# Designing a minibinder against a stress-response A/B barrel protein

The target is a stress-response A/B barrel domain-containing protein from Eubacteriales.

Target sequence: MVRHIVSWNFKPELTEQQRKELAAQVVEQLNALQGQIPGLVHIQAHCPPMDSSNCDLVLYSEVSCPEDLPAYQNHPAHQAVLPLIKENFCDRRCCDF

Starting binder: NFEKKFKKAFKKYLKEMKKKIKKAKKKGASKEEIRQIGFRIKLKASTKQGLIYLEEVEERKRKGEDTKKVLKLHKKLHKKYKKKLSEELKKLLN

Predicted structure:
């Protein structure tokens, strides 16, 4: 099993109200990937995560094996969500273990 | 066709944006409130564009057709129509 963890920050130009609406949308769309992608065992998004965190969005995912990671990332359902993230978030960091 | 669906969605959301902003201006809305309306409409458009992309992928899979070009076209059209909505929002802020 591979644990794929990604974090981002909001783009600095977003207002508090924009952040609130964006957070609801991105969490909903990312969590909706659960059950749609072969090899994706678990997915959970938080925006914001707990206040001890230094990022604005975290995506925790589990894939069955290393080969399933690129399959997940390239899946149409995942690709459909990416523009929302790329347009509104920055400072992507990734950790796989 | 796929491109027609994107253009139709853009026209729908642009019309909605103009209508809502015109109404908000008549009520004395600030520029910040108008930007918020534009942002919400752009989020709706992005969501609809993702759904149109998924529908096209499923349709081509059912017909045994190639789907790789759909992703590239989706990214191109999404960027194009986001830019067009942003340009129209700028005009409405003046």
């Amino acid at each position: 099993m591979v644990r794929h963890i990604v974090s981002w920050n909001f783009k600095p130009e977003l207002t508090e109200q924009q952040r609130k609406e964006l957070a609801a949308q991105v969490v909903e769309q990312l969590n909706a990937l659960q059950g749609q992608i072969p090899g994706l065992v678990h997915i959970q998004a938080h925006c914001p995560p707990m206040d001890s965190s230094n990022c604005d969005l975290v995506l925790y995912s589990e894939v069955s094996c290393p080969e399933d990671l690129p399959a997940y990332q390239n899946h149409p359902a995942h690709q459909a969500v990416l523009p929302l993230i790329k347009e509104n978030f920055c400072d992507r960091r990734c950790c796989d273990f | 066709n796929f491109e027609k669906k994107f253009k139709k969605a853009f026209k729908k959301y642009l019309k909605e944006m103009k209508k809502k902003i015109k109404k908000a201006k008549k009520k004395g809305a600030s520029k910040e409130e108008i930007r918020q309306i534009g942002f919400r409409i752009k989020l709706k458009a992005s969501t609809k564009q993702g759904l149109i992309y998924l529908e096209e992928v499923e349709e081509r899979k059912r017909k045994g057709e190639d789907t790789k070009k759909v992703l590239k076209l989706h990214k191109k059209l999404h960027k194009k129509y986001k830019k067009k909505l942003s340009e129209e929002l700028k005009k409405l802020l003046n």

All structures and outcomes here are computed predictions, and none has been checked by experiment.

## The binder's second helix

The first mutant is F39E/L43M, and its predicted consequence is greatly weakened binding relative to the starting design, our initial baseline. Both positions lie on the binder's second helix, where F39 rests against target L14 and Q18, and L43 against target L22. The mutant has no reliable bound structure. Glutamate puts a charge where a ring met nonpolar atoms, and methionine trades a branched side chain for a flexible one, but this pair cannot tell us how to divide the loss.

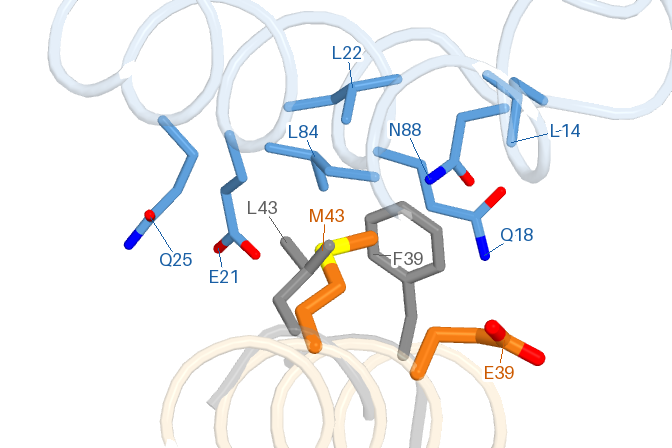
F39E/L43M laid onto the earlier pose near target L14, Q18 and L22, with old side chains gray, new ones orange and target residues blue. Dashes in these pictures mark polar contacts in a single prediction; the description keeps to bonds found in a majority of the models.

According to the prediction, L54E makes the binder much worse at holding the target. L54, farther along the same helix, lies against target P76 and A80, and without it the model cannot place the binder with confidence. Neither proline nor alanine has a side chain that can pair with a carboxylate, so glutamate would probably give up water and get little in return.

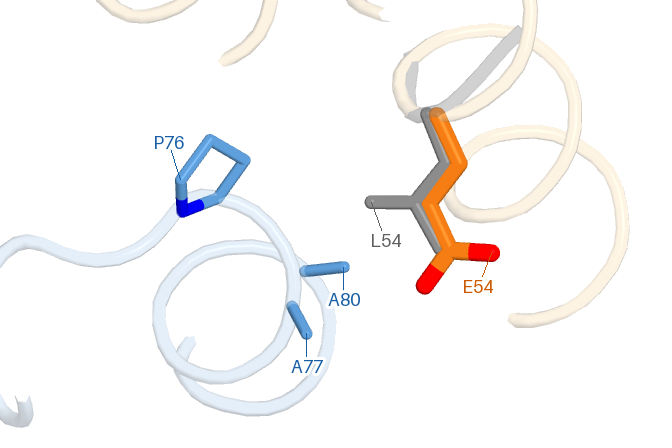
L54E laid onto the earlier pose beside target P76, A77 and A80.

Against the baseline, the F39Y mutant loses heavily on predicted affinity. Tyrosine adds only a hydroxyl to the ring that meets target L14 and Q18, yet no dependable pose emerges. The site may lack room or a partner for a polar tip, which would fit the glutamate mutant too.

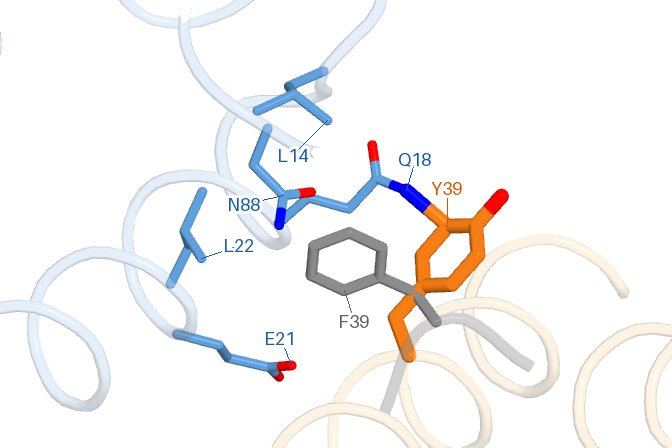
F39Y with target L14, Q18, E21 and L22.

The computed consequence of L43K is far weaker binding. The baseline has a leucine-to-leucine contact with target L22, whereas the mutant's placement is uncertain. Lysine has a long hydrocarbon stem, but its charged end is probably costly to bury here. The starting design remains the baseline.

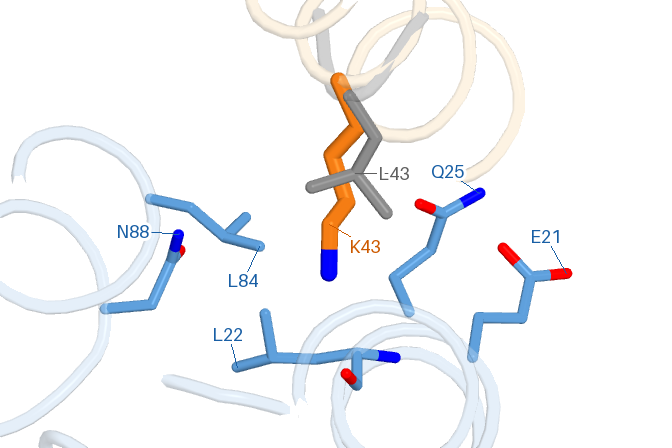
L43K laid onto the earlier pose near target E21, L22, Q25 and L84.

## The third helix, opposite target A80, P83 and E87

The model finds that H74Y makes the binder much better at holding the target. On the binder's third helix, H74 touches target P83. Tyrosine keeps that contact, extends it to A80 and forms a hydrogen bond with the A80 backbone. Its longer reach plausibly lets the ring cover nonpolar surface while the hydroxyl finds a partner. Nearby, binder K82 gains a salt bridge to target E87, while binder H78 stops leaning on that glutamate. This mutant becomes the baseline.

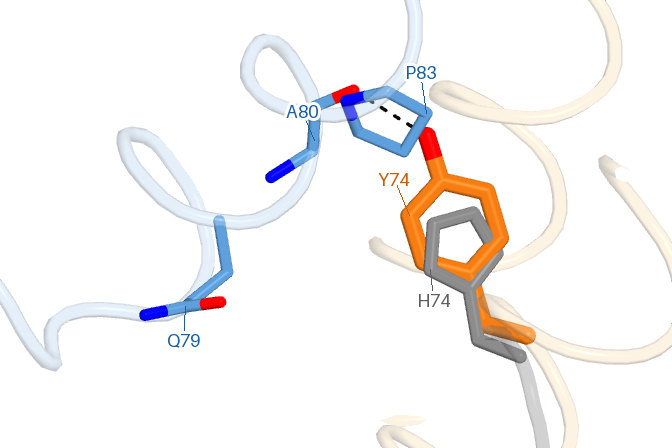
H74Y with target Q79, A80 and P83.

Against this new baseline, K82M wins on predicted affinity. Methionine, also on the third helix, still lies along target E87 but cannot make lysine's salt bridge. Binder K42 takes over that pairing from the second helix, and binder Y53 picks up contact with target Q79. Position 82 therefore seems able to serve through side-chain contact alone while another residue supplies the charge. K82M is carried forward with H74Y.

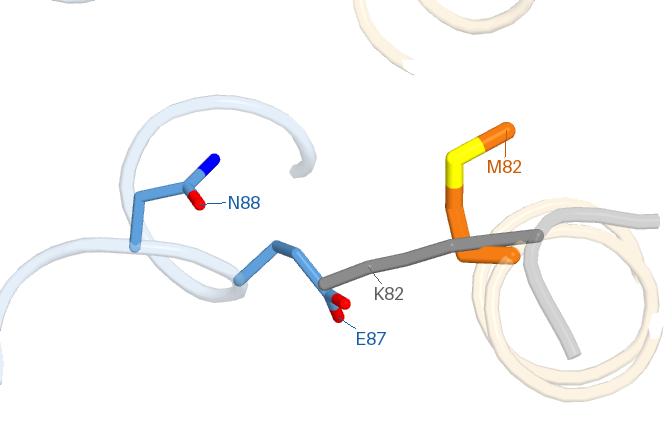
K82M with target E87 and N88.

## Around target P76 and A80

For G50F/Y74D, the predicted consequence is severely weakened binding. G50, on the second helix, only grazes target A80, while phenylalanine there reaches Q29, A80 and V81. Aspartate at 74 gives up the backbone hydrogen bond and the P83 contact, and scarcely reaches A80. The binder shifts, making new contacts toward target T15, E21 and Q29 but losing the bridge from its K42 to E87. Crowding at 50 and the missing ring at 74 could both contribute.

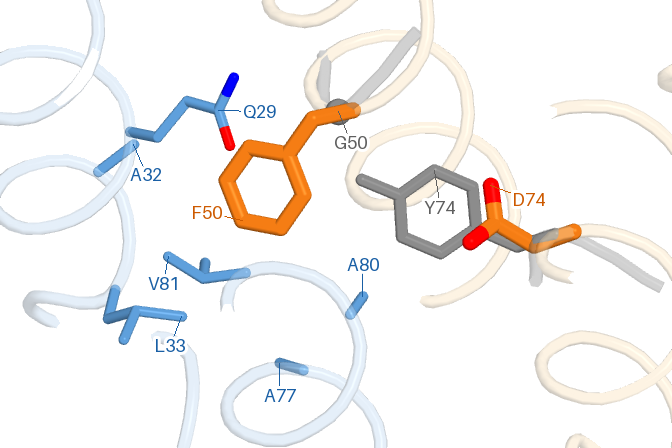
G50F/Y74D, with the old binder laid onto the new pose, near target Q29, A80 and V81.

According to the prediction, V57F leaves the binder no better or worse at holding the target. Valine and phenylalanine both meet target P76 from the second helix, and the larger ring finds no new partner. The position appears to tolerate bulk without rewarding it, and the baseline keeps valine.

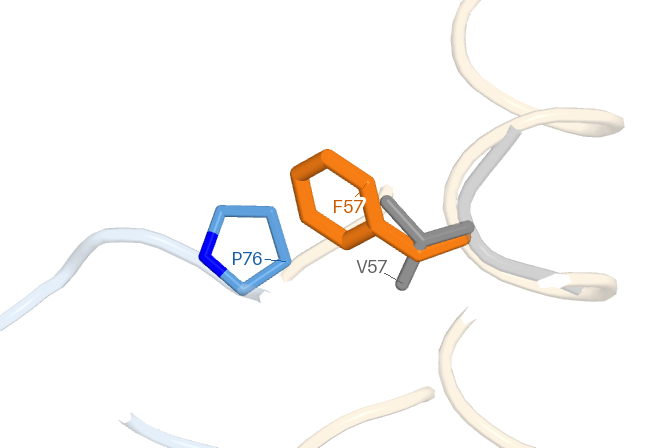
V57F beside target P76.

Compared with the baseline, Y53V loses on modelled affinity. The tyrosine, on the second helix, spreads across target P76, Q79 and A80, whereas valine only brushes A80. Binder L71 now touches P76 and binder K75 hydrogen-bonds to Q79, but these additions apparently cannot make up for the broad ring.

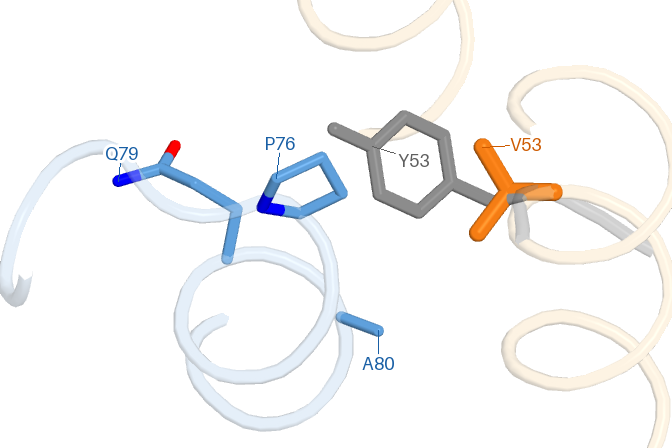
Y53V with target P76, Q79 and A80.

## Along both target helices

The predicted consequence of R40Y/L43V is much weaker binding. Tyrosine at 40 still touches target E21 but cannot form arginine's salt bridge. At 43, leucine's contacts with target E21 and L22 give way to valine's with Q25 and L84. The bridge from binder K42 to target E87 also disappears. Both charge pairing and nonpolar fit change, so neither replacement can be singled out.

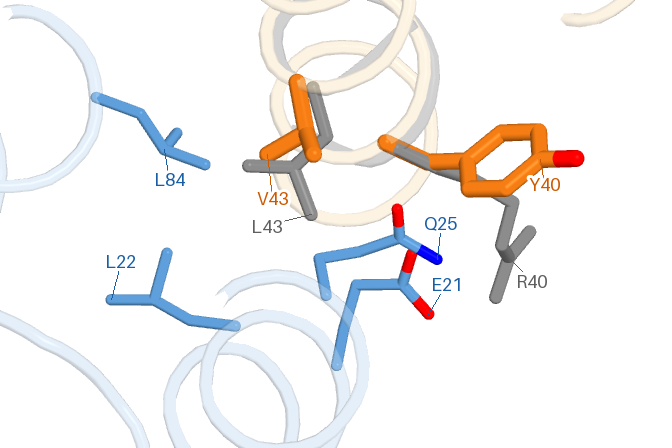
R40Y/L43V with target E21, L22, Q25 and L84.

In the model, L54Y makes the binder about as good at holding the target as before. Tyrosine keeps the contact with target P76 and exchanges A80 for A77. Set beside L54E, this suggests that the position needs an uncharged side chain with ample nonpolar surface, whose exact shape matters less. Leucine stays.

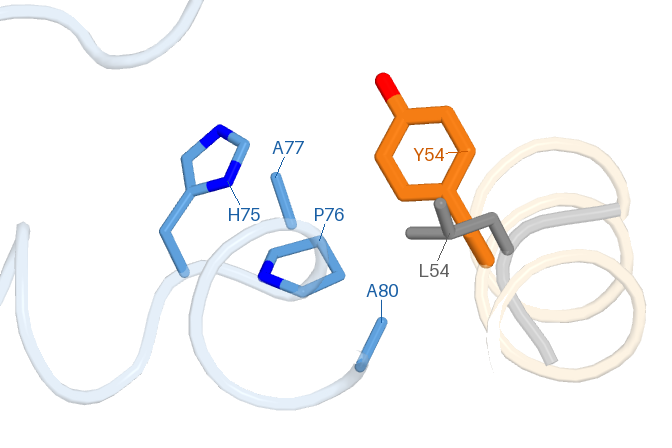
L54Y with target P76, A77 and A80.

Against the baseline, the M82R mutant ties on predicted affinity. Arginine lies along target E87 as methionine does and adds a salt bridge, but binder K42 loses its own bridge to that residue. Binder T47 also gains a hydrogen bond to target Q25. One charge pair seems simply to substitute for another, although the contacts do not explain why arginine matches methionine when lysine fell short. M82 is retained.

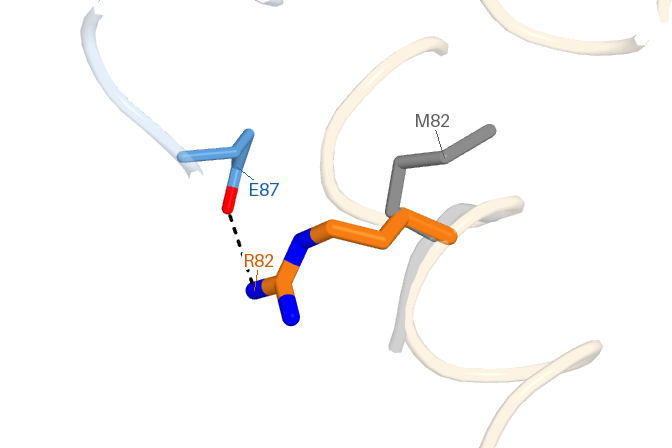
M82R beside target E87.

Y53H has the computed consequence of sharply weakened binding. Histidine hydrogen-bonds to target Q79 but gives up tyrosine's broad coverage of P76, Q79 and A80. Binder L54 also leaves A80, and binder K42 and M82 lose their interactions with target E87, though binder H78 gains a hydrogen bond there. Together with Y53V, this suggests that a large ring at 53 matters more than a new polar link.

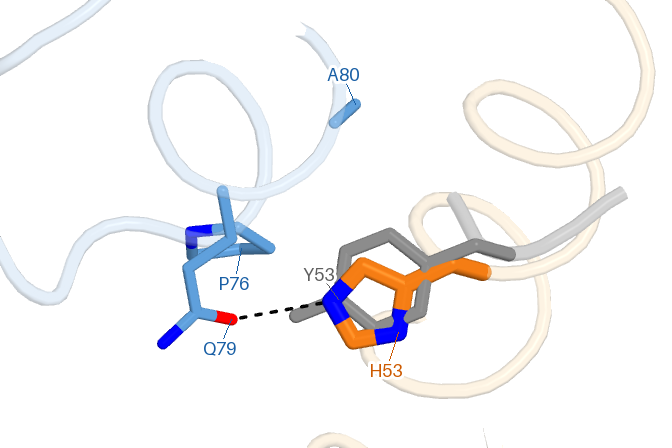
Y53H with target P76, Q79 and A80.

## The second helix, opposite target Q18 to Q29

According to the prediction, L43M on its own makes the binder worse at holding the target. Methionine keeps target L22 but trades E21 for Q25, while binder R40 settles against E21. Hydrophobicity alone is apparently insufficient, and leucine's branched shape may fit better. The loss is smaller than with F39E/L43M, hinting that F39E added to that result, although the baselines differ.

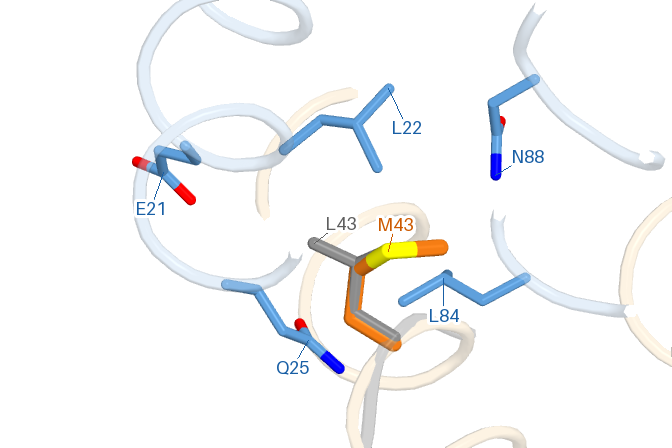
L43M with target E21, L22, Q25 and L84.

Set against the baseline, R40D/T47E loses by a wide margin on predicted affinity. Binder R40 normally forms a salt bridge with target E21, and binder T47 a hydrogen bond with target Q29. The mutant yields no trustworthy pose. Aspartate would face a like charge, and glutamate is longer than threonine and lacks its hydroxyl donor. Either replacement could be responsible, or both.

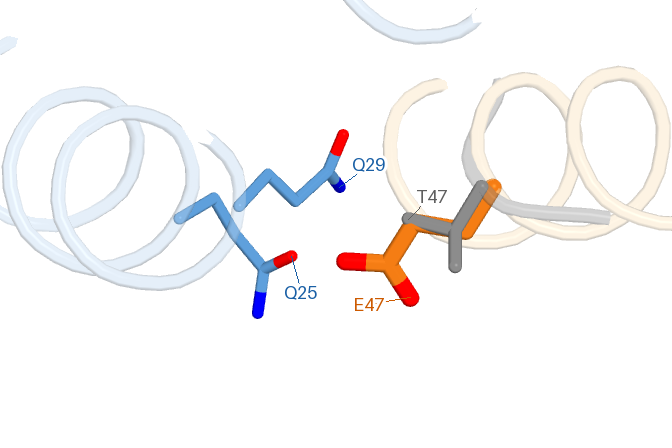
T47E laid onto the earlier pose beside target Q25 and Q29.

The modelled consequence of G50L is weakened binding. Where glycine hardly meets target A80, leucine touches Q29, A80 and V81, and binder S46 and T47 gain hydrogen bonds. However, binder F39 loses target L22, K42 loses E87 and Y53 loses Q79. As may have happened with phenylalanine, the added bulk seems to disturb the way the helix sits, so more local contact need not improve the whole interface.

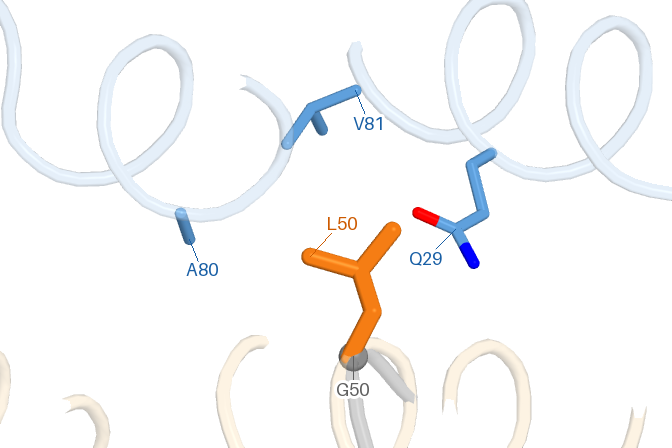
G50L, with the old binder laid onto the new pose, near target Q29, A80 and V81.

The prediction is that L43Y makes the binder far worse at holding the target. Leucine fits against target E21 and L22, but with tyrosine the model cannot settle on a convincing complex. The rigid ring is probably too large. Considering lysine, methionine and the paired valine as well, this site appears selective for size, shape and lack of charge.

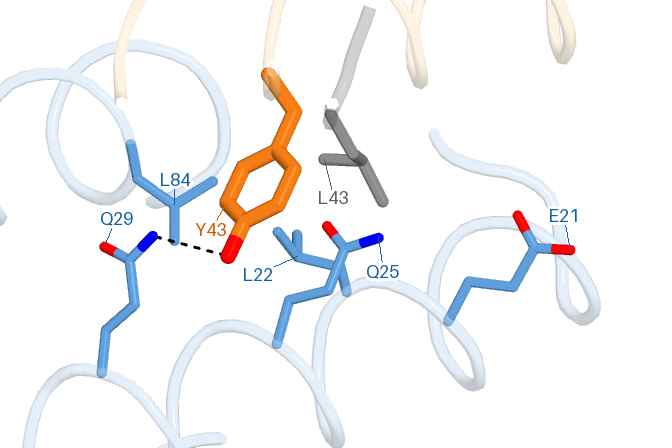
L43Y with target E21, L22, Q25 and L84.

## The ends of the second helix and the patch at target E87

Against the baseline, R35K draws level on predicted affinity. Both residues, early in the second helix, are positively charged and only skim target Q18. Binder T47 gains a hydrogen bond to target Q25 without changing the outcome. Position 35 seems peripheral, and arginine stays.

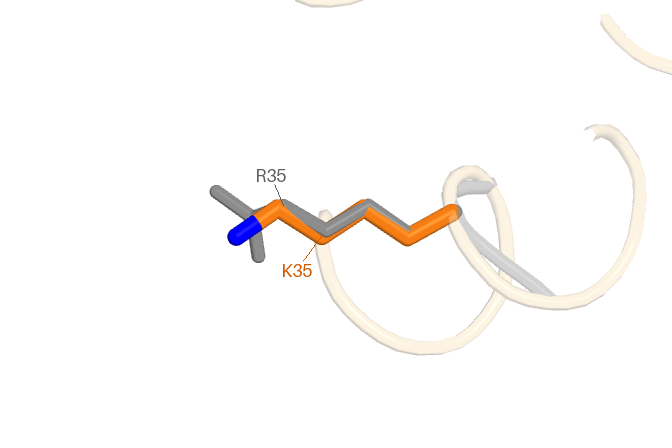
Close-up of R35K, with no target residue near enough to be drawn.

The predicted consequence of K61Q/H78Y is strengthened binding. Position 61, late in the second helix, remains at the fringe of target P76. On the third helix, H78 touches target P83, whereas tyrosine lies against both P83 and E87 and hydrogen-bonds to E87 and the L84 backbone. Binder T47 and the backbone of binder L43 also gain hydrogen bonds to target Q25. The contacts point toward H78Y, echoing H74Y, but neither replacement is tested alone. Both are carried forward.

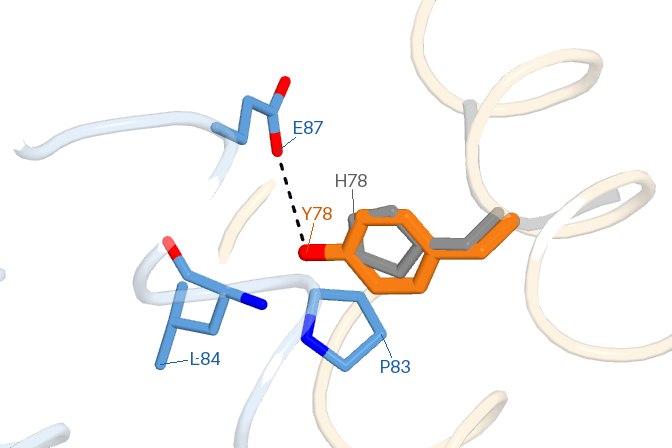
H78Y with target P83, L84 and E87.

## The whole interface

The best design overall carries K61Q/H74Y/H78Y/K82M. It has a confidently modelled interface and is predicted to bind far better than the starting design.

Final binder: NFEKKFKKAFKKYLKEMKKKIKKAKKKGASKEEIRQIGFRIKLKASTKQGLIYLEEVEERQRKGEDTKKVLKLYKKLYKKYMKKLSEELKKLLN

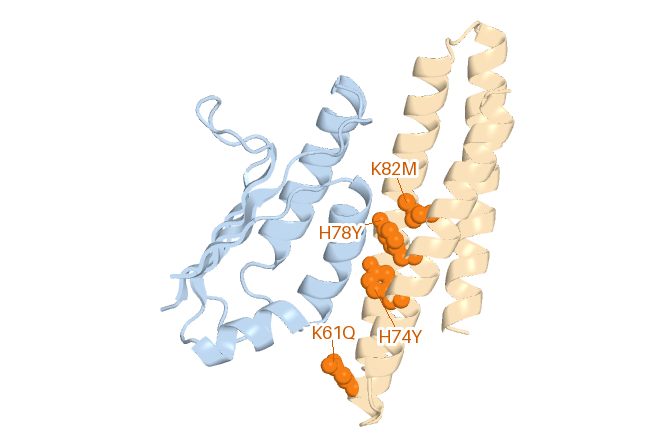
The final complex, with the target pale blue, the binder pale orange and the side chains that differ from the start as orange spheres.

## What this target wants from a binder

Opposite target L14, Q18 and L22, the predictions favor closely fitted nonpolar side chains: phenylalanine at binder position 39 and leucine at 43. The favored design surrounds them with polar links, pairing binder Q36 and R40 with target E21 and binder T47 with target Q25 and Q29, although these links are not tested individually.

Over target P76, Q79 and A80, the predictions favor tyrosine at binder position 53 and an uncharged, largely nonpolar residue at 54, with glycine at 50 letting the helix sit close. Along target A80 to E87, they favor tyrosine at 74 and probably at 78, each combining ring contact with a hydrogen bond to the target's backbone. Methionine or arginine serves at 82, and target E87 finds a positive partner in binder K42 or R82.

The predictions argue against polar tips at 39, charge or altered shape at 43, bulk at 50, smaller side chains at 53 and negative charge at 54. Acidic replacements at 40, 47 and 74 also warrant caution, though each appears only in a paired mutant. Enlarging 54 or 57, or exchanging one positive residue for another at 35, brings no predicted gain.